Client: The target is a bacterial acyl carrier protein: MSVEEEVKEAIVQTLSVKPEEVKVEEKLSDSLGVDSTEMVDLTVALEKKFGVKIDAKEITKSSSPQEIVTLIESKKAAS
The starting antibody Fv is: VH: EVQLVQSGAEVKKPGSSVKVSCKASGGSFRNSVISWVRQAPGQGLEWMGVIILIFGTANYAQKFQGRVTITADESTSTAYMELSSLRSEDTAVYYCARTEIKGPSIQYWGQGTLVTVSS VL: NFMLTQPHSVSESPGKTVTISCTRSSGSIEDYPVQWYQQRPGSAPTTVIYENTKRASGVPDRFSGSIDSSSNSASLTISGLKTEDEADYYCQSRDVEEDGTVFGGGTKLTVL

The two are predicted to dock like this:
Amino acid sequence: MSVEEEVKEAIVQTLSVKPEEVKVEEKLSDSLGVDSTEMVDLTVALEKKFGVKIDAKEITKSSSPQEIVTLIESKKAAS
Amino acid sequence: EVQLVQSGAEVKKPGSSVKVSCKASGGSFRNSVISWVRQAPGQGLEWMGVIILIFGTANYAQKFQGRVTITADESTSTAYMELSSLRSEDTAVYYCARTEIKGPSIQYWGQGTLVTVSS
Amino acid sequence: NFMLTQPHSVSESPGKTVTISCTRSSGSIEDYPVQWYQQRPGSAPTTVIYENTKRASGVPDRFSGSIDSSSNSASLTISGLKTEDEADYYCQSRDVEEDGTVFGGGTKLTVL
Repeated sequence: MSVEEEVKEAIVQTLSVKPEEVKVEEKLSDSLGVDSTEMVDLTVALEKKFGVKIDAKEITKSSSPQEIVTLIESKKAAS
Repeated sequence: EVQLVQSGAEVKKPGSSVKVSCKASGGSFRNSVISWVRQAPGQGLEWMGVIILIFGTANYAQKFQGRVTITADESTSTAYMELSSLRSEDTAVYYCARTEIKGPSIQYWGQGTLVTVSS
Repeated sequence: NFMLTQPHSVSESPGKTVTISCTRSSGSIEDYPVQWYQQRPGSAPTTVIYENTKRASGVPDRFSGSIDSSSNSASLTISGLKTEDEADYYCQSRDVEEDGTVFGGGTKLTVL
């Protein structure tokens, strides 16, 4: 499974949205109306799924799924 | 082919600083991470830190926080590691290692740079 | 902080099989992929195994990696030992607490 597919899966499961609602290039706040509490939940889920540490400033509700994918790929390469 | 070529050996006095360069060729420099690892004589590998080139951000091992600075110049495809306040215990071979962000998690290592700290 | 513990040295005869262990002190071995590096004297390390079990390009299939959740450890197994396998071997994995990495202490393999 690709990092993109796994990130999309984490978004769908954590935020209880449909897969077709996840717009890869759009900010989560714009496309899904994600608030700061939901972003904390998503960050925790991503850390657990990928075994990486993510600072609160690195992923925000202004992040797109594509930016999250690039961050995760980069952290996996750095470890 | 991916290659990393490091700057030459250096002899330094205690309290000074050293800056080691690591020139990358092959692949996409921007889409990689550059790690720095040292090895004291007769000892094992010790991770110092990493720079994620696409974000321009560095992360350092706690032991070196405050003494190490890792930077890069994309225009020359070169990463740098600067270690300040040198002590004799910093005598080591310093390696850079490169991993592509996309693809296998294989590190490609430079040839190493011997830094000797003596009075 | 967490550690990766390796035996200091192992030895075995040509043609035989050796296993080098790498035990993680905290966090689950399943959650933090393990890499293995070979370092011959006077040379830079090279990747032999990445992501627990995958061989790097050009690495013979007599090198294999595995993990064992019950002992919280990874293993590098080298079958059909050759004298050219004599080297230091390091495991490496992600730090549980930091956004960083840790190497095992290294294992000197002697082929006699």

Consultant: All the structures and binding outcomes here come from computation, and none from measurement.

Client: The first trial is H:F55P + L:D31T, numbering sequentially along each chain, with H: and L: for the binder's heavy and light chains and no prefix for the target. What happens?

Consultant: Computed binding goes down. H:Phe55 in CDR-H2 rests against the target's helical Thr70 and Leu71, while L:Asp31 has no lasting contact. The variant cannot be placed reliably. Losing the aromatic ring is a plausible cause, but the two substitutions are not separated.

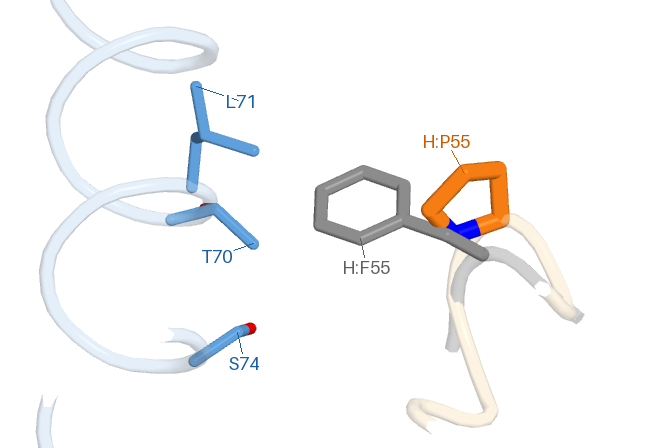
H:F55P is overlaid on the earlier pose near Thr70, Leu71 and Ser74, with the old side chain gray, the new one orange and the target's residues blue. The close-ups each come from a single predicted structure, whose polar contacts are dashed; only those that persist from model to model count as bonds in the text.

Client: What about H:T99W + H:K102R + L:T101Y?

Consultant: This is expected to be a weaker binder than the start. In CDR-H3, H:Thr99 sits against Ala77 and H:Lys102 forms a salt bridge with Glu73, while L:Thr101 grazes Ser79. All the replacements are larger, so crowding is possible, though there is no dependable structure to show it.

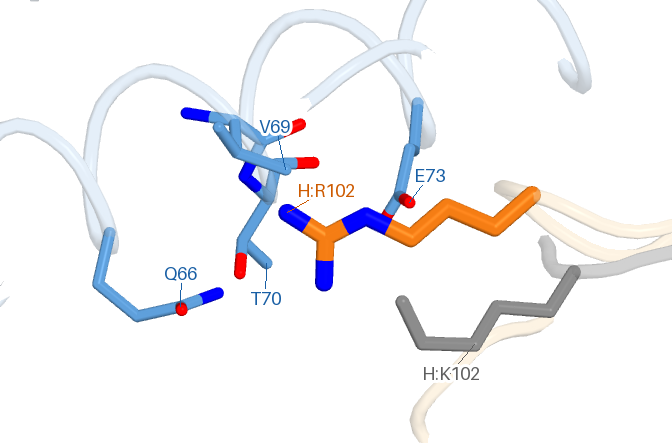
H:K102R is overlaid on the earlier pose near Val69, Thr70 and Glu73.

Client: And H:I101L + L:R94Y + L:D99E?

Consultant: Computed binding falls sharply, so the start remains the baseline. There, H:Ile101 lies against Glu73 and Ser74. In CDR-L3, L:Arg94 hydrogen-bonds to the Gly51 backbone, and L:Asp99 touches Lys53 and pairs with the charge of Lys75. The new contacts are uncertain, and no substitution can be blamed individually.

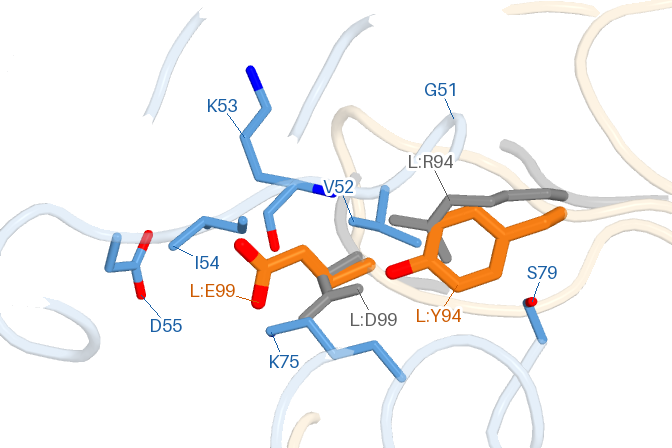
L:R94Y + L:D99E is overlaid on the earlier pose near Gly51, Lys53, Lys75 and Ser79.

Client: How does H:G56D + L:R94Y fare?

Consultant: It is predicted to stabilize the complex and becomes the baseline. L:Tyr94 keeps arginine's contacts with Val52 and Ser79, but hydrogen-bonds to the backbone of Lys53 instead of Gly51. A rigid ring with a hydroxyl may suit this target loop. Neither residue at H:56 makes steady contact, so tyrosine is the likelier contributor, though it is not tested alone. The previous trial's loss thus probably involves its other substitutions.

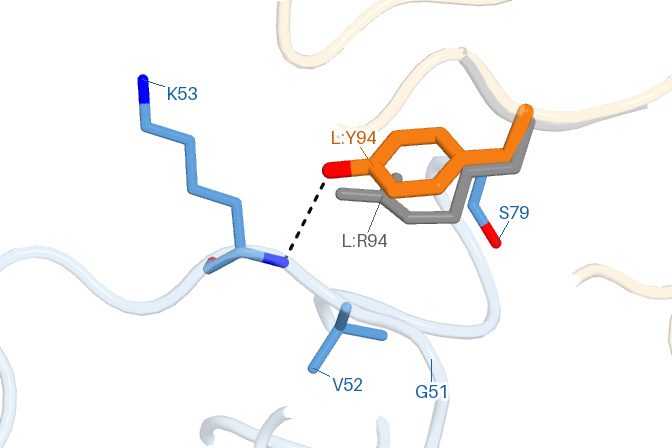
L:R94Y is shown with Gly51, Val52, Lys53 and Ser79.

Client: What does H:I54V + H:E100D + L:Y32F do?

Consultant: Computed binding drops. H:Val54 only brushes Thr70, where isoleucine sits firmly, and H:Asp100 loses glutamate's faint touch on Ala77. L:Phe32 adds Val52 to its Gly51 contact, and L:Glu51 gains a salt bridge with Lys76. However, H:Val50 and H:Ile52 lose their hold on the helix, which may outweigh the light chain's gains.

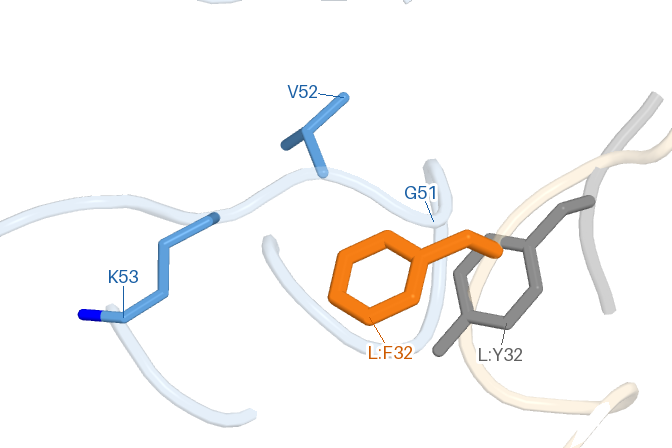
L:Y32F is shown with Gly51, Val52 and Lys53.

Client: What comes of H:T99L + H:I106R + L:Y94R?

Consultant: A much weaker binder is expected. The trial alters the H:Thr99 contact with Ala77, removes the tyrosine that bonds to the Lys53 backbone, and puts a charge at H:106, which has no regular target partner. How the variant would sit is unclear.

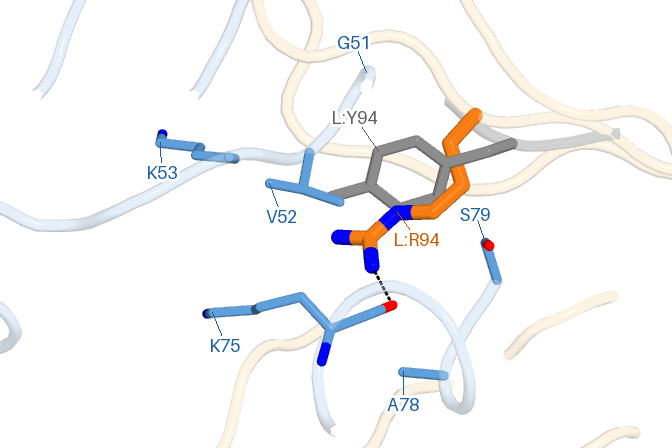
L:Y94R is shown with Gly51, Val52, Lys53 and Ser79.

Client: And H:T99L alone?

Consultant: It is predicted to destabilize the complex greatly, so it could account for the preceding loss by itself. Threonine is small and meets Ala77, whereas leucine yields no trustworthy arrangement. Together with the earlier tryptophan variant, this suggests limited room or a need for threonine's hydroxyl.

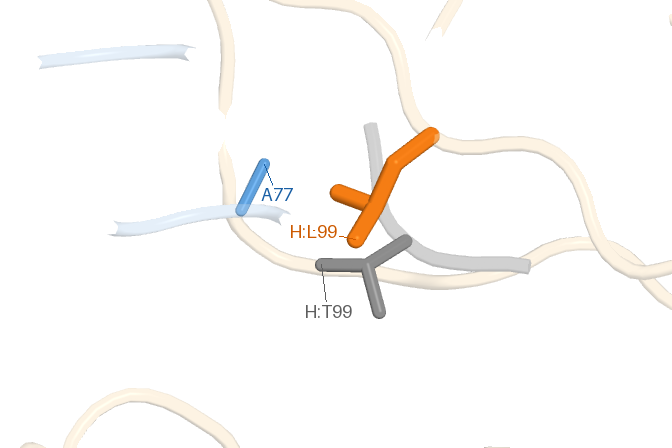
H:T99L is shown with Ala77.

Client: What happens with H:V33I + H:I52N + H:F55T?

Consultant: Computed binding goes far down. In the baseline, H:Val33 meets Ala77 and Ala78, H:Ile52 meets Ser74 and Ala78, and H:Phe55 covers Thr70, Leu71 and Ser74. The variant's placement is unresolved, but asparagine and threonine probably offer too little nonpolar surface for this helix face.

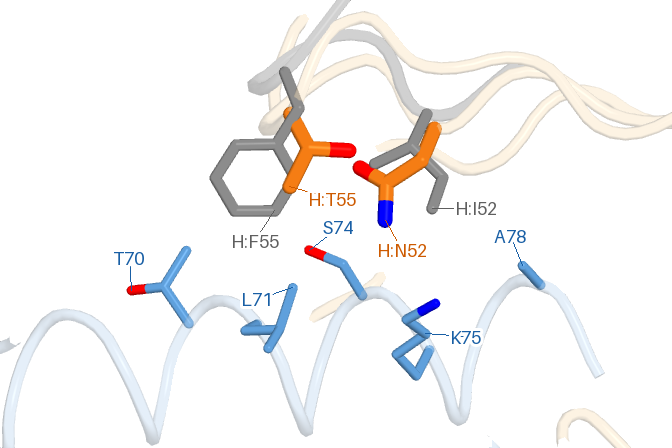
H:I52N + H:F55T is overlaid on the earlier pose near Thr70, Leu71, Ser74 and Ala78.

Client: How about H:V33L + H:I101V?

Consultant: This too is expected to bind much more weakly. The original residues fit against Ala77 and Ala78, and Glu73 and Ser74, respectively, and no reliable fit emerges for their replacements. Both positions stay hydrophobic, so length and branching seem to matter at one or both.

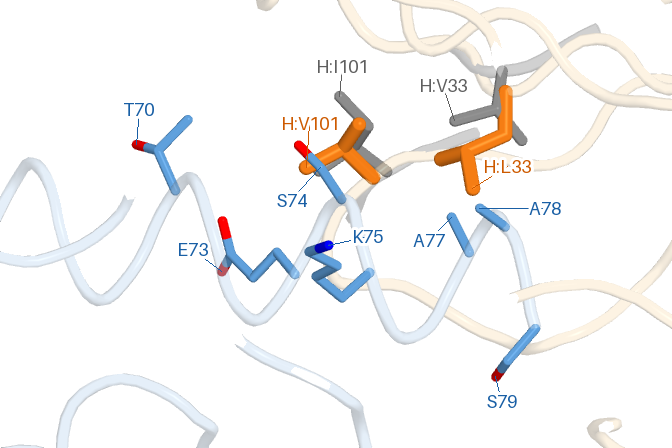
H:V33L + H:I101V is overlaid on the earlier pose near Glu73, Ser74, Ala77 and Ala78.

Client: What is the result of H:E100P + L:V96R + L:T101H?

Consultant: The set is predicted to destabilize the complex. L:Arg96 trades valine's Lys53 contact for a salt bridge with Glu47 and a hydrogen bond to the Val52 backbone. L:His101 bonds to the Ala78 backbone and leans on Ser79, both of which threonine only skims. But L:Tyr94 loses its bond to Lys53, and L:Asp99 its salt bridge with Lys75. Those losses may dominate, or H:Pro100, still just grazing Ala77, may strain CDR-H3.

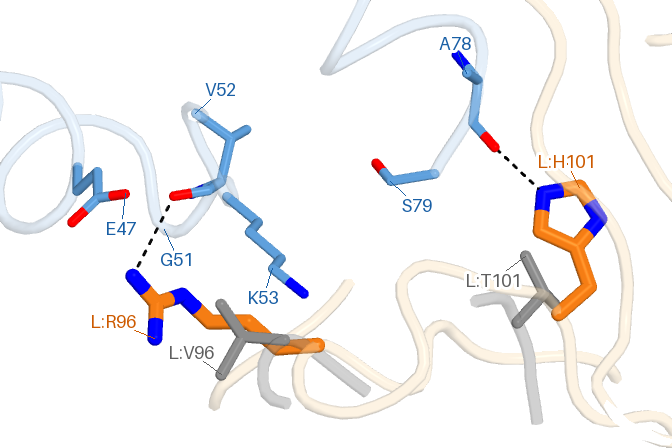
L:V96R + L:T101H is shown with Glu47, Val52, Ala78 and Ser79.

Client: And H:E100Y?

Consultant: Computed binding drops steeply. H:Glu100 hardly reaches Ala77, and the tyrosine variant has no well-defined placement, so the contacts do not explain this result.

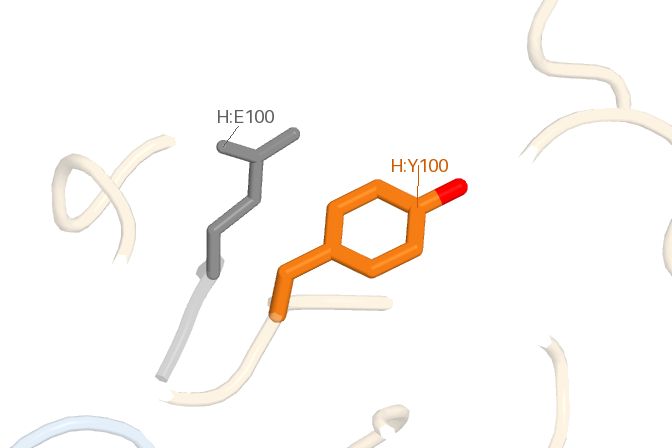
H:E100Y is shown with no target residue near enough to draw.

Client: What does H:S105L do?

Consultant: Computed binding goes up, and the substitution joins the baseline. Serine at this CDR-H3 position has no persistent contact, whereas leucine reaches Lys76 and Ala77. It probably buries alanine's methyl group and the hydrocarbon part of lysine, extending the nonpolar contact along the helix.

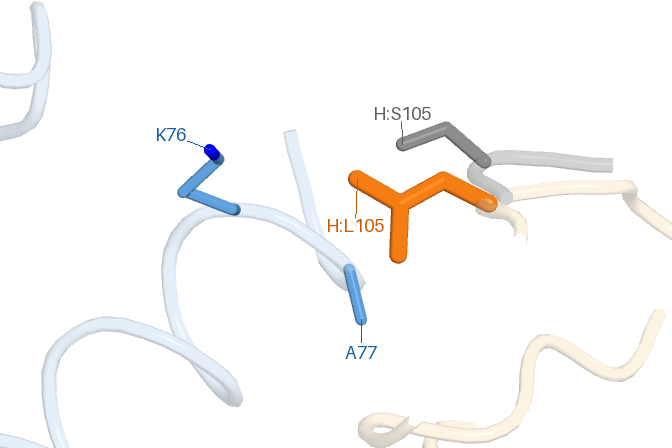
H:S105L is shown with Lys76 and Ala77.

Client: How does H:I52T + H:F55M + H:L105D compare?

Consultant: It is expected to be a far weaker binder. The replaced residues all lie against the helix, from Thr70 to Ala78. The new contacts cannot be trusted, but losing a ring and making two hydrophobic positions polar or charged plausibly undermines that packing.

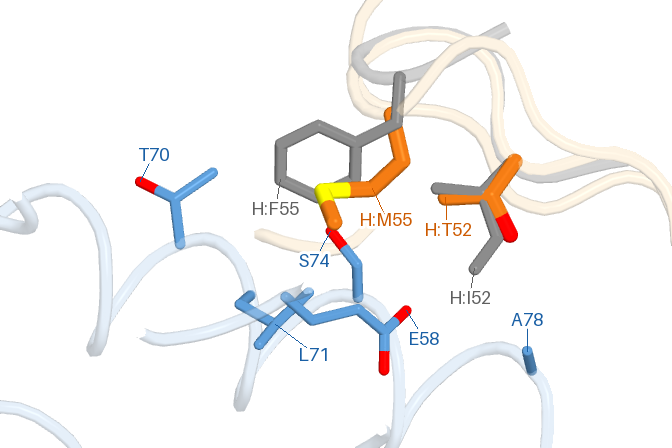
H:I52T + H:F55M is overlaid on the earlier pose near Thr70, Leu71, Ser74 and Ala78.

Client: What about L:T53N?

Consultant: Computed binding is essentially unchanged, and the baseline keeps threonine. Neither side chain at this CDR-L2 position engages the target consistently, which fits a neutral result.

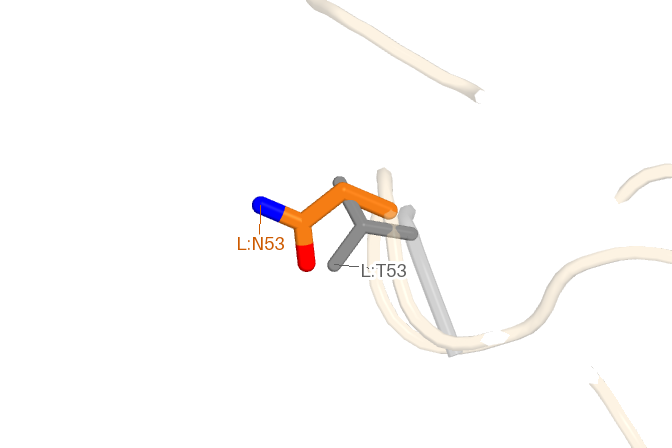
L:T53N is shown with no target residue near enough to draw.

Client: And H:I54Y + H:D56G + L:V96R?

Consultant: This is predicted to stabilize the complex greatly, and all three substitutions are carried forward. H:Tyr54 rests on Thr70 as isoleucine does, and the restored H:Gly56 still has no steady partner. L:Arg96 gives up valine's Lys53 contact to lie along Glu47, Gly51 and Val52 and hydrogen-bond to the Glu47 backbone.

Elsewhere, H:Val33 gains Ser74, and L:Gln35 and L:Thr101 engage Ser79, while H:Ile52, H:Phe55 and H:Lys102 shed some packing. The larger side chains may cover more of the target, but the credit cannot be divided, and L:Arg96 also appears in an earlier losing combination.

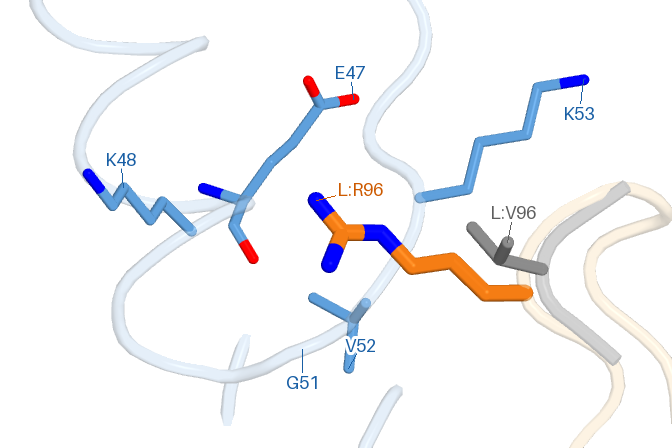
L:V96R is shown with Glu47, Gly51, Val52 and Lys53.

Client: What happens with H:Y54N?

Consultant: Computed binding goes down by a wide margin. Asparagine still touches Thr70, but L:Gln35 loses its bond to the Ser79 backbone, and L:Arg96 leaves Gly51 while gaining a salt bridge with Glu47. Alongside the valine variant, this suggests that H:54 needs bulk, perhaps to seat the whole antibody.

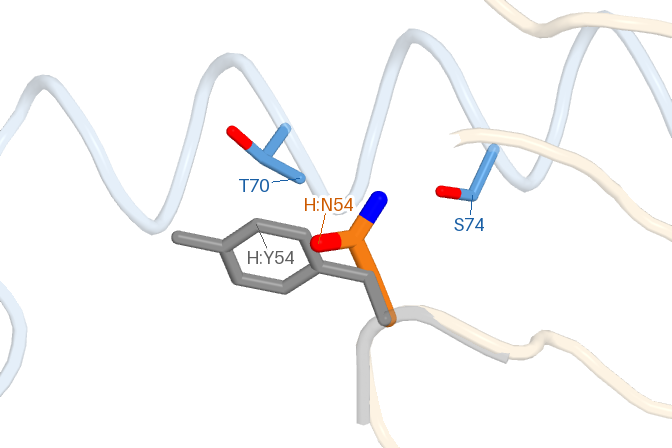
H:Y54N is shown with Thr70 and Ser74.

Client: Which design is best overall?

Consultant: The one differing from the start by H:I54Y + H:S105L + L:R94Y + L:V96R, which is expected to be a far stronger binder and has a well-defined modelled interface.
Its sequence is: VH: EVQLVQSGAEVKKPGSSVKVSCKASGGSFRNSVISWVRQAPGQGLEWMGVIILYFGTANYAQKFQGRVTITADESTSTAYMELSSLRSEDTAVYYCARTEIKGPLIQYWGQGTLVTVSS VL: NFMLTQPHSVSESPGKTVTISCTRSSGSIEDYPVQWYQQRPGSAPTTVIYENTKRASGVPDRFSGSIDSSSNSASLTISGLKTEDEADYYCQSYDREEDGTVFGGGTKLTVL

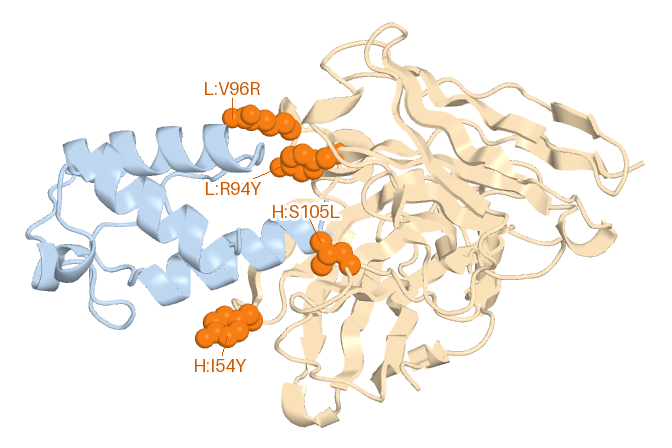
The whole final complex is shown with the target pale blue, the binder pale orange and the side chains that differ from the start as orange spheres.

Client: So what does this target want from a binder?

Consultant: The predictions favor close-fitting, mostly nonpolar cover of the helix from Thr70 to Ala78. That means aromatic rings at H:54 and H:55, valine at H:33 and H:50, isoleucine at H:52 and H:101, leucine at H:105 and a small threonine at H:99. H:Lys102 and L:Asp99 supply opposite charges for Glu73 and Lys75.

From the light chain, they favor side chains that hydrogen-bond to the target's backbone: L:Tyr94 at Lys53, L:Gln35 and L:Gln92 at Ser79, and, in a suitable combination, L:Arg96 at Glu47.

They argue against enlarging H:99, replacing H:Glu100, or putting smaller or more polar residues in place of the helix-facing ones in CDR-H2. Even conservative swaps against the helix can lower computed binding, and a new salt bridge is no assurance of a gain when existing contacts are lost.